Redesigning a nanobody against a bacterial acyl-CoA thioesterase

The target was a bacterial acyl-CoA thioesterase: MKIFTTRVRVRYAETDAAQIVYYNSYFLYFEVGRVEMFRQLALPYDARLPIAETACRYRASARFDDLLEIHSFVAELRSKGFRIGCQVHRVNDDGQLTLLAEGHTAMVTAGDDGRPAPLPPAFRKAFEAAASER

The starting binder was this nanobody, numbered straight along its chain: QVQLVESGGGLVQPGGSLRLSCAASRSVSDAIYMGWYRQAPGKERESVASHFTGLGPNYADSVKGRFTISRDNAKNTVYLQMNSLKPEDTAVYYCTTKYSGGRRASWGQGTQVTVSS

Here is the predicted structure of the unmutated complex.
Amino acid sequence: MKIFTTRVRVRYAETDAAQIVYYNSYFLYFEVGRVEMFRQLALPYDARLPIAETACRYRASARFDDLLEIHSFVAELRSKGFRIGCQVHRVNDDGQLTLLAEGHTAMVTAGDDGRPAPLPPAFRKAFEAAASER
Amino acid sequence: QVQLVESGGGLVQPGGSLRLSCAASRSVSDAIYMGWYRQAPGKERESVASHFTGLGPNYADSVKGRFTISRDNAKNTVYLQMNSLKPEDTAVYYCTTKYSGGRRASWGQGTQVTVSS
């Protein structure tokens, strides 16, 4: 299974008055990873992929100016939707990773009428290849 | 590098049960994600069950209520309990895990499940 990675620097706007990243900013980091995953797969980030569910478990704090490494992967693949697993790490000074948060985002494919529809063939092909990669 | 070995597959009649095992070379208590996928001949690999540590399991609609993912940390093993098996469940079953910081997720070699009369 392929793991998609990207890095982002924590910005001041993502932090509270104590310069600690507050909990909802981690869903933005999940999105950064997911958008980059789609880019690497040459897939459009499309409004027809509404979020059905997202969850985050917090392990440690991040601060302003921390360098984050975000891991994204296909955790579930279904006929009308998928789930992207995500992990947010701090890149430490020695280059090792500390897990800060983990979770997932479940997305469904919406048809023109807003009801669930089959995943487009390009998405299914790309996600199956990524999920099956050794 | 984590090695995974699936076992417990076999031939079973419709309505029967099997428990698949996935033995890991690294502690499963440190795994953040565990998953079971299956692939029938001539079909795409599909997800069956997933478990995010601390967030609970998710199942494909076709197996919900029949299959249960679990783990035993002492034995470094992930399980898939499969009840009320149907011919449509015939496939090679693969387990996978993702550890913190791992830039690749491990796959097992698979175990064959055949549900037929």

Each effect described here came from assessing a predicted complex, so both structures and outcomes were computed rather than measured.

1. The predicted effect of R104K on binding was neutral. This arginine in the binder's CDR3 loop only grazed target I3 and R134, and the lysine only grazed I3. Swapping one long, positive side chain for another at the fringe of the interface probably altered little, and the starting design remained the incumbent.

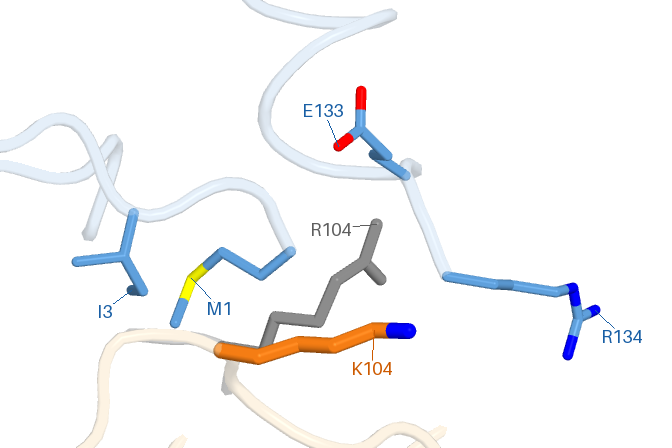
R104K is shown near target M1, I3, E133 and R134, with the old side chain gray, the new one orange and target residues blue. Dashes in these pictures mark polar contacts in a single prediction; some don't hold up in repeat predictions, and the text doesn't count them.

2. Predicted binding by the I32S variant surpassed that of the incumbent. In CDR1, the isoleucine had rested against target L99 and E102, whereas the serine formed hydrogen bonds with target Q87 and E102. A small hydroxyl group apparently suited these polar neighbours better than a branched hydrocarbon did. I32S was carried forward.

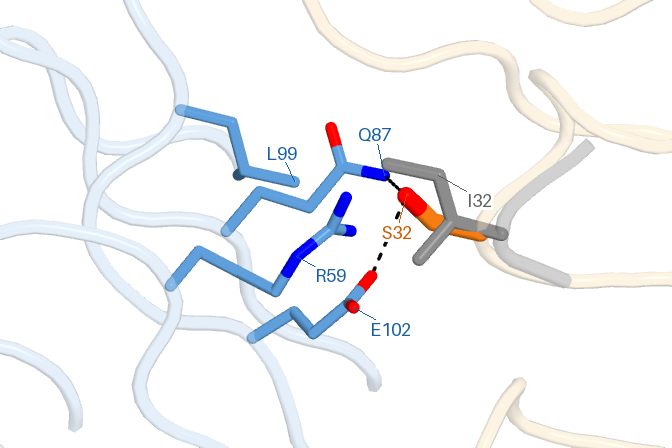
I32S is shown with target R59, Q87, L99 and E102.

3. L55F, in CDR2, was predicted to leave the nanobody about as able to bind as before. The leucine had lain against target A55 and R57, and the larger ring also reached C56, G103 and H104. However, binder S47 and T53 lost hydrogen bonds to target L77 and R57, respectively, which may have cancelled the extra packing. The leucine stayed.

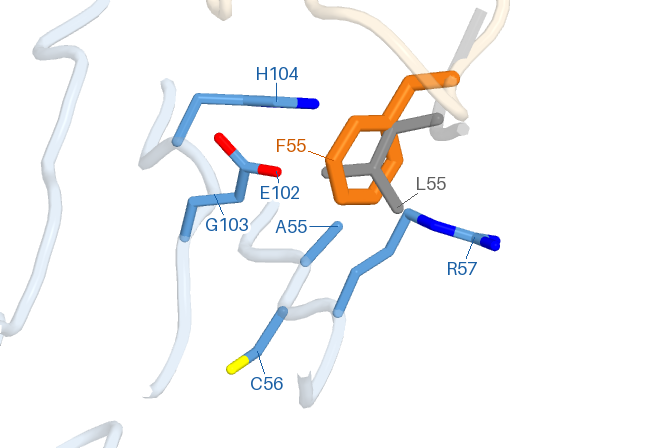
L55F is shown with target A55, C56, R57, E102, G103 and H104.

4. With Y59M and G101L together, the binder's modelled hold on the target loosened sharply. Both original residues had made hydrogen bonds through their backbones, Y59 in CDR2 to target R78 and G101 in CDR3 to target H89. The variant could not be placed reliably, so its contacts were unknown. Leucine may not have fitted where glycine lay close to the target, but neither change was tested alone, and both were dropped.

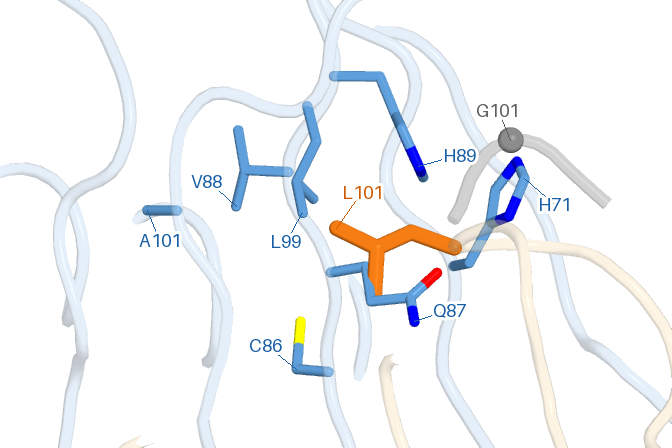
G101L is laid onto the earlier design's pose, near target H71, Q87, H89 and L99.

5. The combined effect of S100A and A105S on predicted binding was positive. Both sat in CDR3. Binder position 100 touched target L99 before and after, while the new S105 kept the packing against target M1 and I3 and added a hydrogen bond to the M1 backbone. That bond, or a less polar partner for L99, could have outweighed the loss of binder T53's backbone bond to target R57. The pair entered the incumbent.

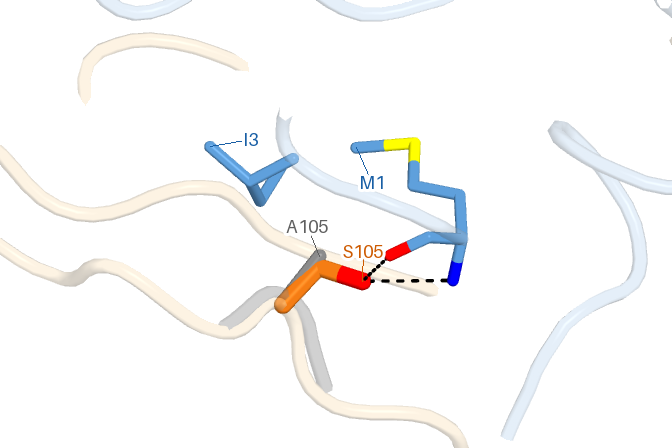
A105S is shown beside target M1 and I3.

6. Computed binding by the variant carrying F52Q and A100D trailed far behind that of the incumbent. The binder's F52, in CDR2, had covered target A75, R83, G85, G103 and H104, and its A100 had touched target L99. No dependable arrangement emerged for the variant. Removing a flat ring from a patch rich in small residues could have been costly, as could putting a charge beside leucine. Neither change was kept.

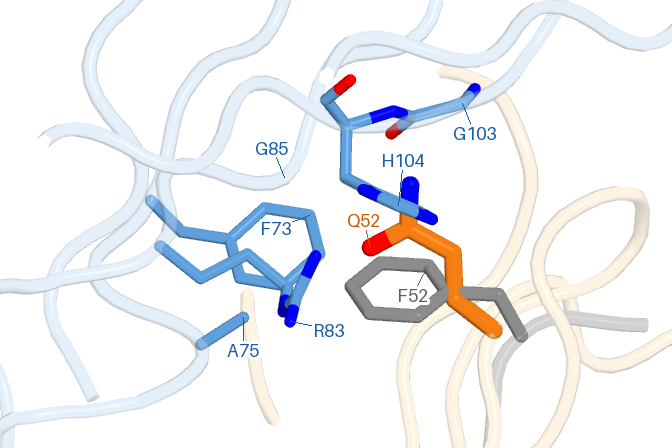
F52Q is laid onto the earlier design's pose, among target F73, A75, R83, G85, G103 and H104.

7. S50D with S105R was expected to leave the nanobody less able to bind. In CDR2, position 50 traded a hydrogen bond with target E76 for a salt bridge with target R83. The arginine at 105 still touched target M1 but lost the bond to its backbone and the contact with I3. Binder Y33 and Y37 also lost bonds to the target backbone. The salt bridge apparently could not repay these losses, and the incumbent stood.

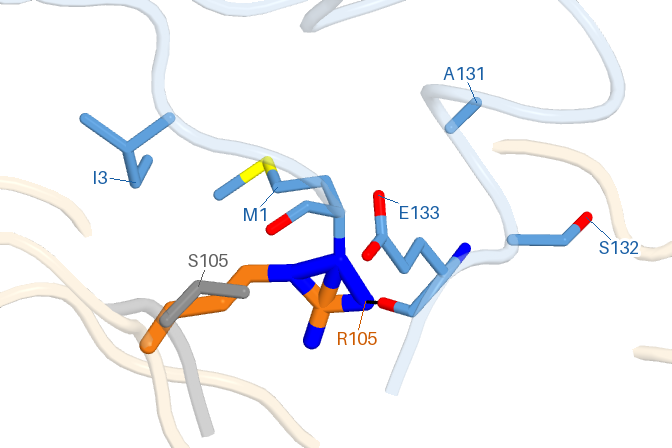
S105R is shown with target M1, I3, A131, S132 and E133.

8. With S32N, the binder's predicted grip loosened greatly. The serine had hydrogen-bonded to target Q87 and E102, but the asparagine merely leaned on E102, and binder L55 lost its packing against target R57. Polarity alone was evidently not enough, perhaps because the longer amide could not put its bonding groups where the hydroxyl had been. The serine was retained.

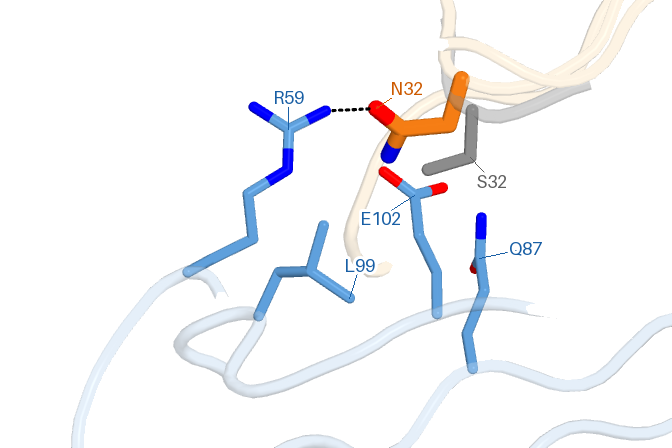
S32N is shown with target R59, Q87, L99 and E102.

9. Together, G102K and S105G had a positive effect on computed binding. In CDR3, the lysine preserved the backbone hydrogen bond to target H71 without adding a side-chain contact. The glycine at 105 gave up packing against target M1 and I3 and bonded to M1 backbone to backbone, while binder Y37 lost its bond to target V74. These contacts did not readily explain the gain, although glycine may have let the main chain settle more comfortably. Both changes were carried forward.

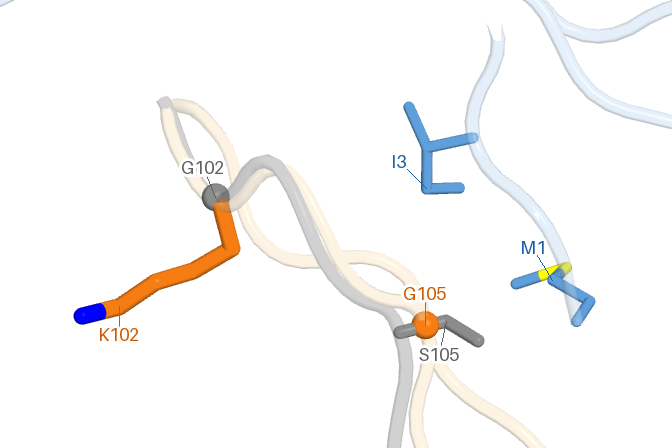
The variant with S105G and G102K is shown with target M1 and I3.

10. Modelled binding with A100S and G105A trailed that of the incumbent. Both changes restored starting residues. The serine still touched target L99, while the alanine exchanged the backbone bond with target M1 for packing against M1 and I3. Hydrogen bonds from binder S50 to target E76 and from binder W107 to target A131 also disappeared. Either reversal might have shifted the fit, and both were discarded.

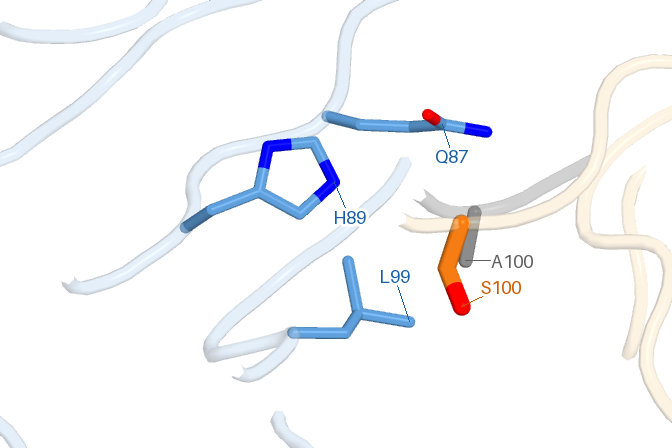
A100S is shown beside target Q87, H89 and L99.

11. T53V was predicted to make the nanobody less able to bind. This CDR2 threonine had only brushed target R57 and E102. Valine, similar in size but lacking the hydroxyl, pressed against E102, and binder Y33 and Y37 lost their bonds to the backbone of target A75. A nonpolar group beside a carboxylate may have been a poor match, despite new framework contacts with target S132 and R134. The threonine stayed.

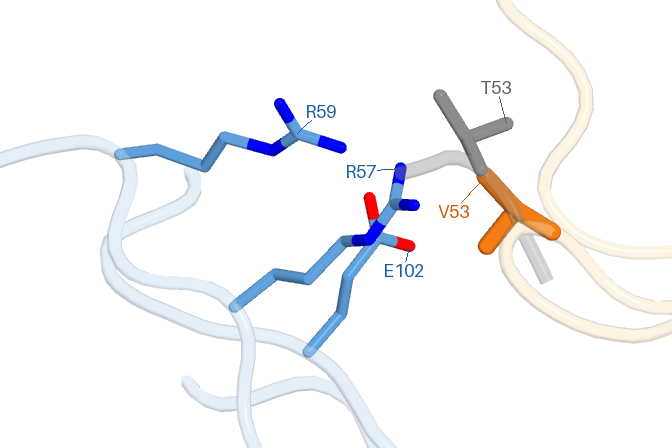
T53V is shown with target R57, R59 and E102.

12. With S50A and G105F, the computed hold on the target became much looser. The alanine had no lasting contact where serine had bonded to target E76. The phenylalanine lay against target M1, I3 and F73, but the backbone bond to M1 was gone, as were the bonds from binder Y33 and Y37 to target A75. Added hydrophobic contact seemed a poor substitute for those hydrogen bonds, and the pair was rejected.

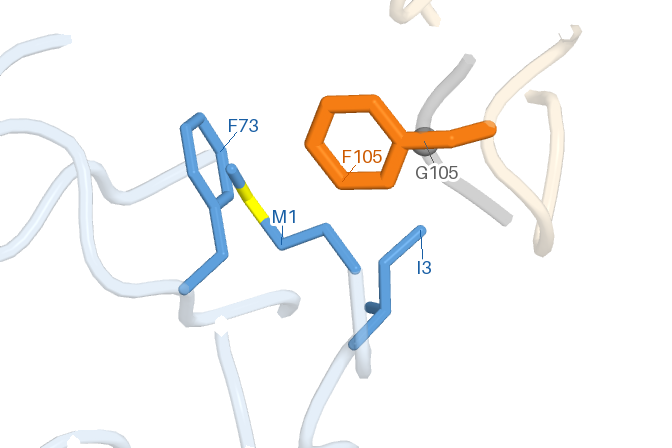
G105F is shown against target M1, I3 and F73.

13. The effect of Y33G on modelled binding was strongly negative. This CDR1 tyrosine had packed against target M1, F73 and A75 and hydrogen-bonded to the A75 backbone. Glycine did neither job. Binder S32 also lost its bond to target Q87, and binder F52 lost part of its packing, suggesting that the tyrosine helped seat its neighbours too. The incumbent kept Y33.

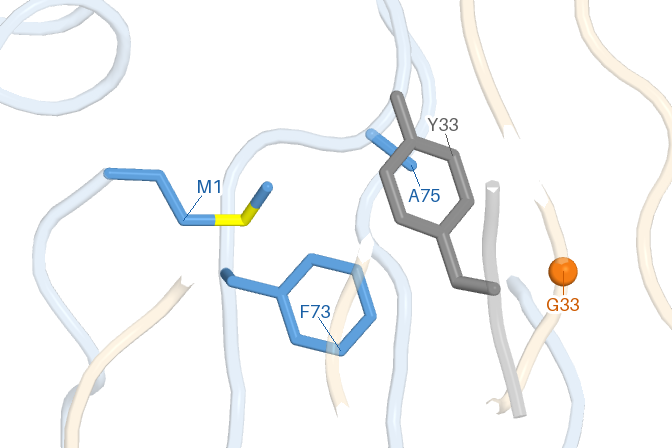
Y33G is shown with target M1, F73 and A75.

14. Predicted binding by the variant with S32E and G101D fell far short of the incumbent's. The glutamate touched target L99 and E102, but lacked serine's hydrogen bonds and brought a negative charge close to E102. The aspartate lost glycine's backbone bond to target H89 and found no stable partner, and neighbouring binder K102 lost its bond to target H71. Charge repulsion and a displaced CDR3 were both plausible causes. Neither change survived.

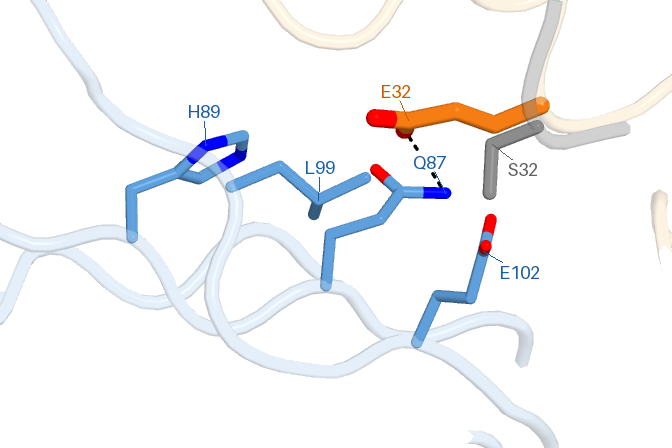
S32E is shown with target Q87, H89, L99 and E102.

15. K98M with R104W was expected to leave the binder less able to hold its target. In CDR3, the lysine had packed against target I3, H71, F73 and Q87 while hydrogen-bonding to H71 and Q87. Methionine offered only packing, against target M1, I3 and F73. The tryptophan, like the arginine before it, made only glancing contact, so losing the lysine's polar tip seemed the likelier cause, though it was not isolated. The incumbent stood.

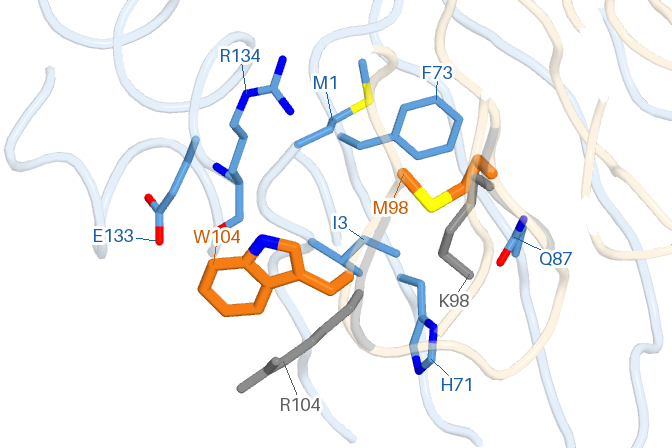
K98M and R104W are shown with target M1, I3, H71, F73, Q87, E133 and R134.

16. With G54R and A100G, the predicted hold weakened drastically. The binder's G54, in CDR2, had just skimmed target R57, and its A100 had rested on target L99. The variant's position on the target was too uncertain to assign contacts. A bulky positive residue near R57 might have been unwelcome, and so might the loss of the methyl group beside L99. Both changes were set aside.

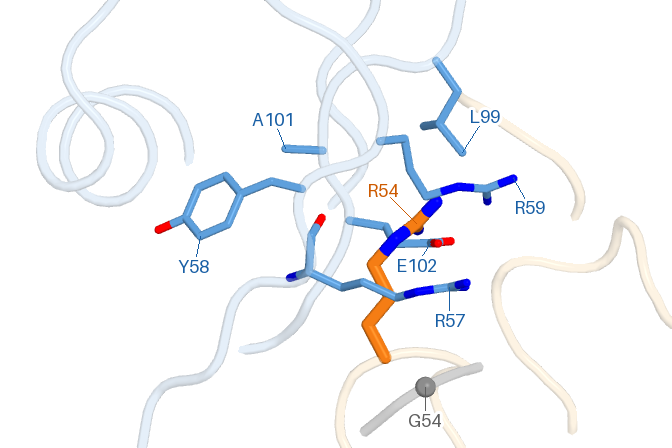
G54R is laid onto the earlier design's pose, near target R57, Y58, R59, L99, A101 and E102.

17. The joint effect of R104I and G105F on predicted binding was negative. Binder position 104 scarcely reached target I3 with either side chain. The phenylalanine again replaced the backbone bond to target M1 with packing against M1, I3 and F73, while binder Y33 and S50 lost hydrogen bonds to target A75 and E76, respectively. The resemblance to trial 12 suggested that bulk at 105 disturbed the fit, and the pair was not adopted.

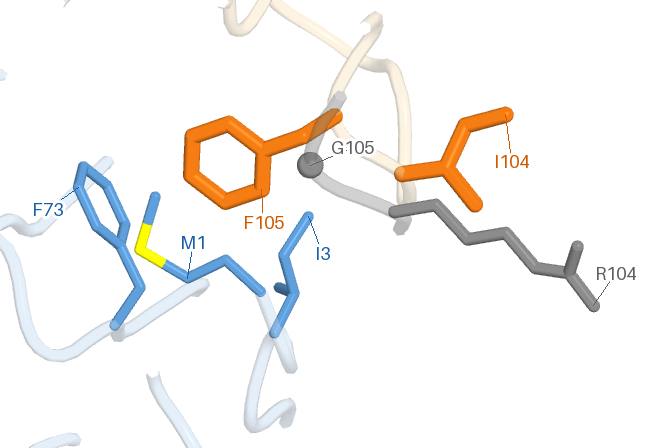
G105F and R104I are shown with target M1, I3 and F73.

The best design overall was the incumbent from trial 9, which was predicted to bind far better than the starting nanobody, with a confidently modelled interface. It differed from the start by I32S, S100A, G102K and A105G.

Its sequence was: QVQLVESGGGLVQPGGSLRLSCAASRSVSDASYMGWYRQAPGKERESVASHFTGLGPNYADSVKGRFTISRDNAKNTVYLQMNSLKPEDTAVYYCTTKYAGKRRGSWGQGTQVTVSS

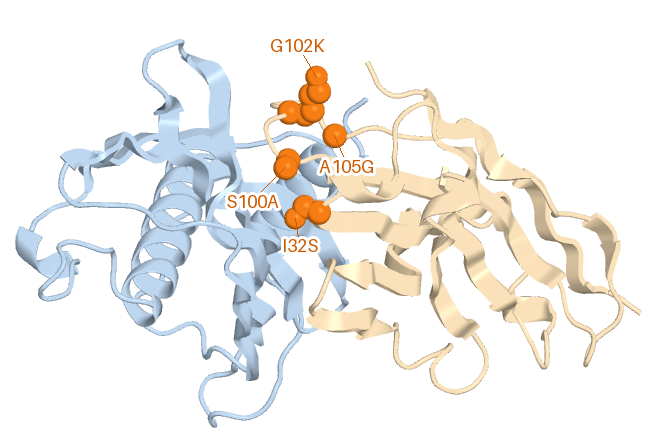
The whole final complex is shown with the target pale blue, the binder pale orange and the side chains that differ from the start as orange spheres.

So what did this target want from a binder? The predictions favored aromatic packing and well-placed hydrogen bonds across its strands. The clearest evidence, from single changes, supported tyrosine at binder position 33, against target M1, F73 and A75, and a small serine at binder position 32, bonding to target Q87 and E102. Elsewhere on the binder, threonine was preferred to valine at 53, while 55 accepted leucine or phenylalanine and 104 accepted arginine or lysine.

Paired changes pointed, less firmly, to an aromatic ring at binder position 52, a serine at 50 for target E76, and a lysine at 98 for target H71 and Q87. The favored CDR3 had small residues at 100, 101 and 105 and a lysine at 102, with its backbone bonding to target H89, H71 and M1. The binder's framework residues Y37, E44, S47 and W107 also took part in the interface but were never varied.

The predictions argued against removing the binder's ring at 33 or putting anything larger than serine at 32. More tentatively, they disfavored bulk at 54, 101 or 105 and acidic side chains at 32, 50, 100 or 101. Extra packing brought no predicted gain when it came at the expense of existing hydrogen bonds.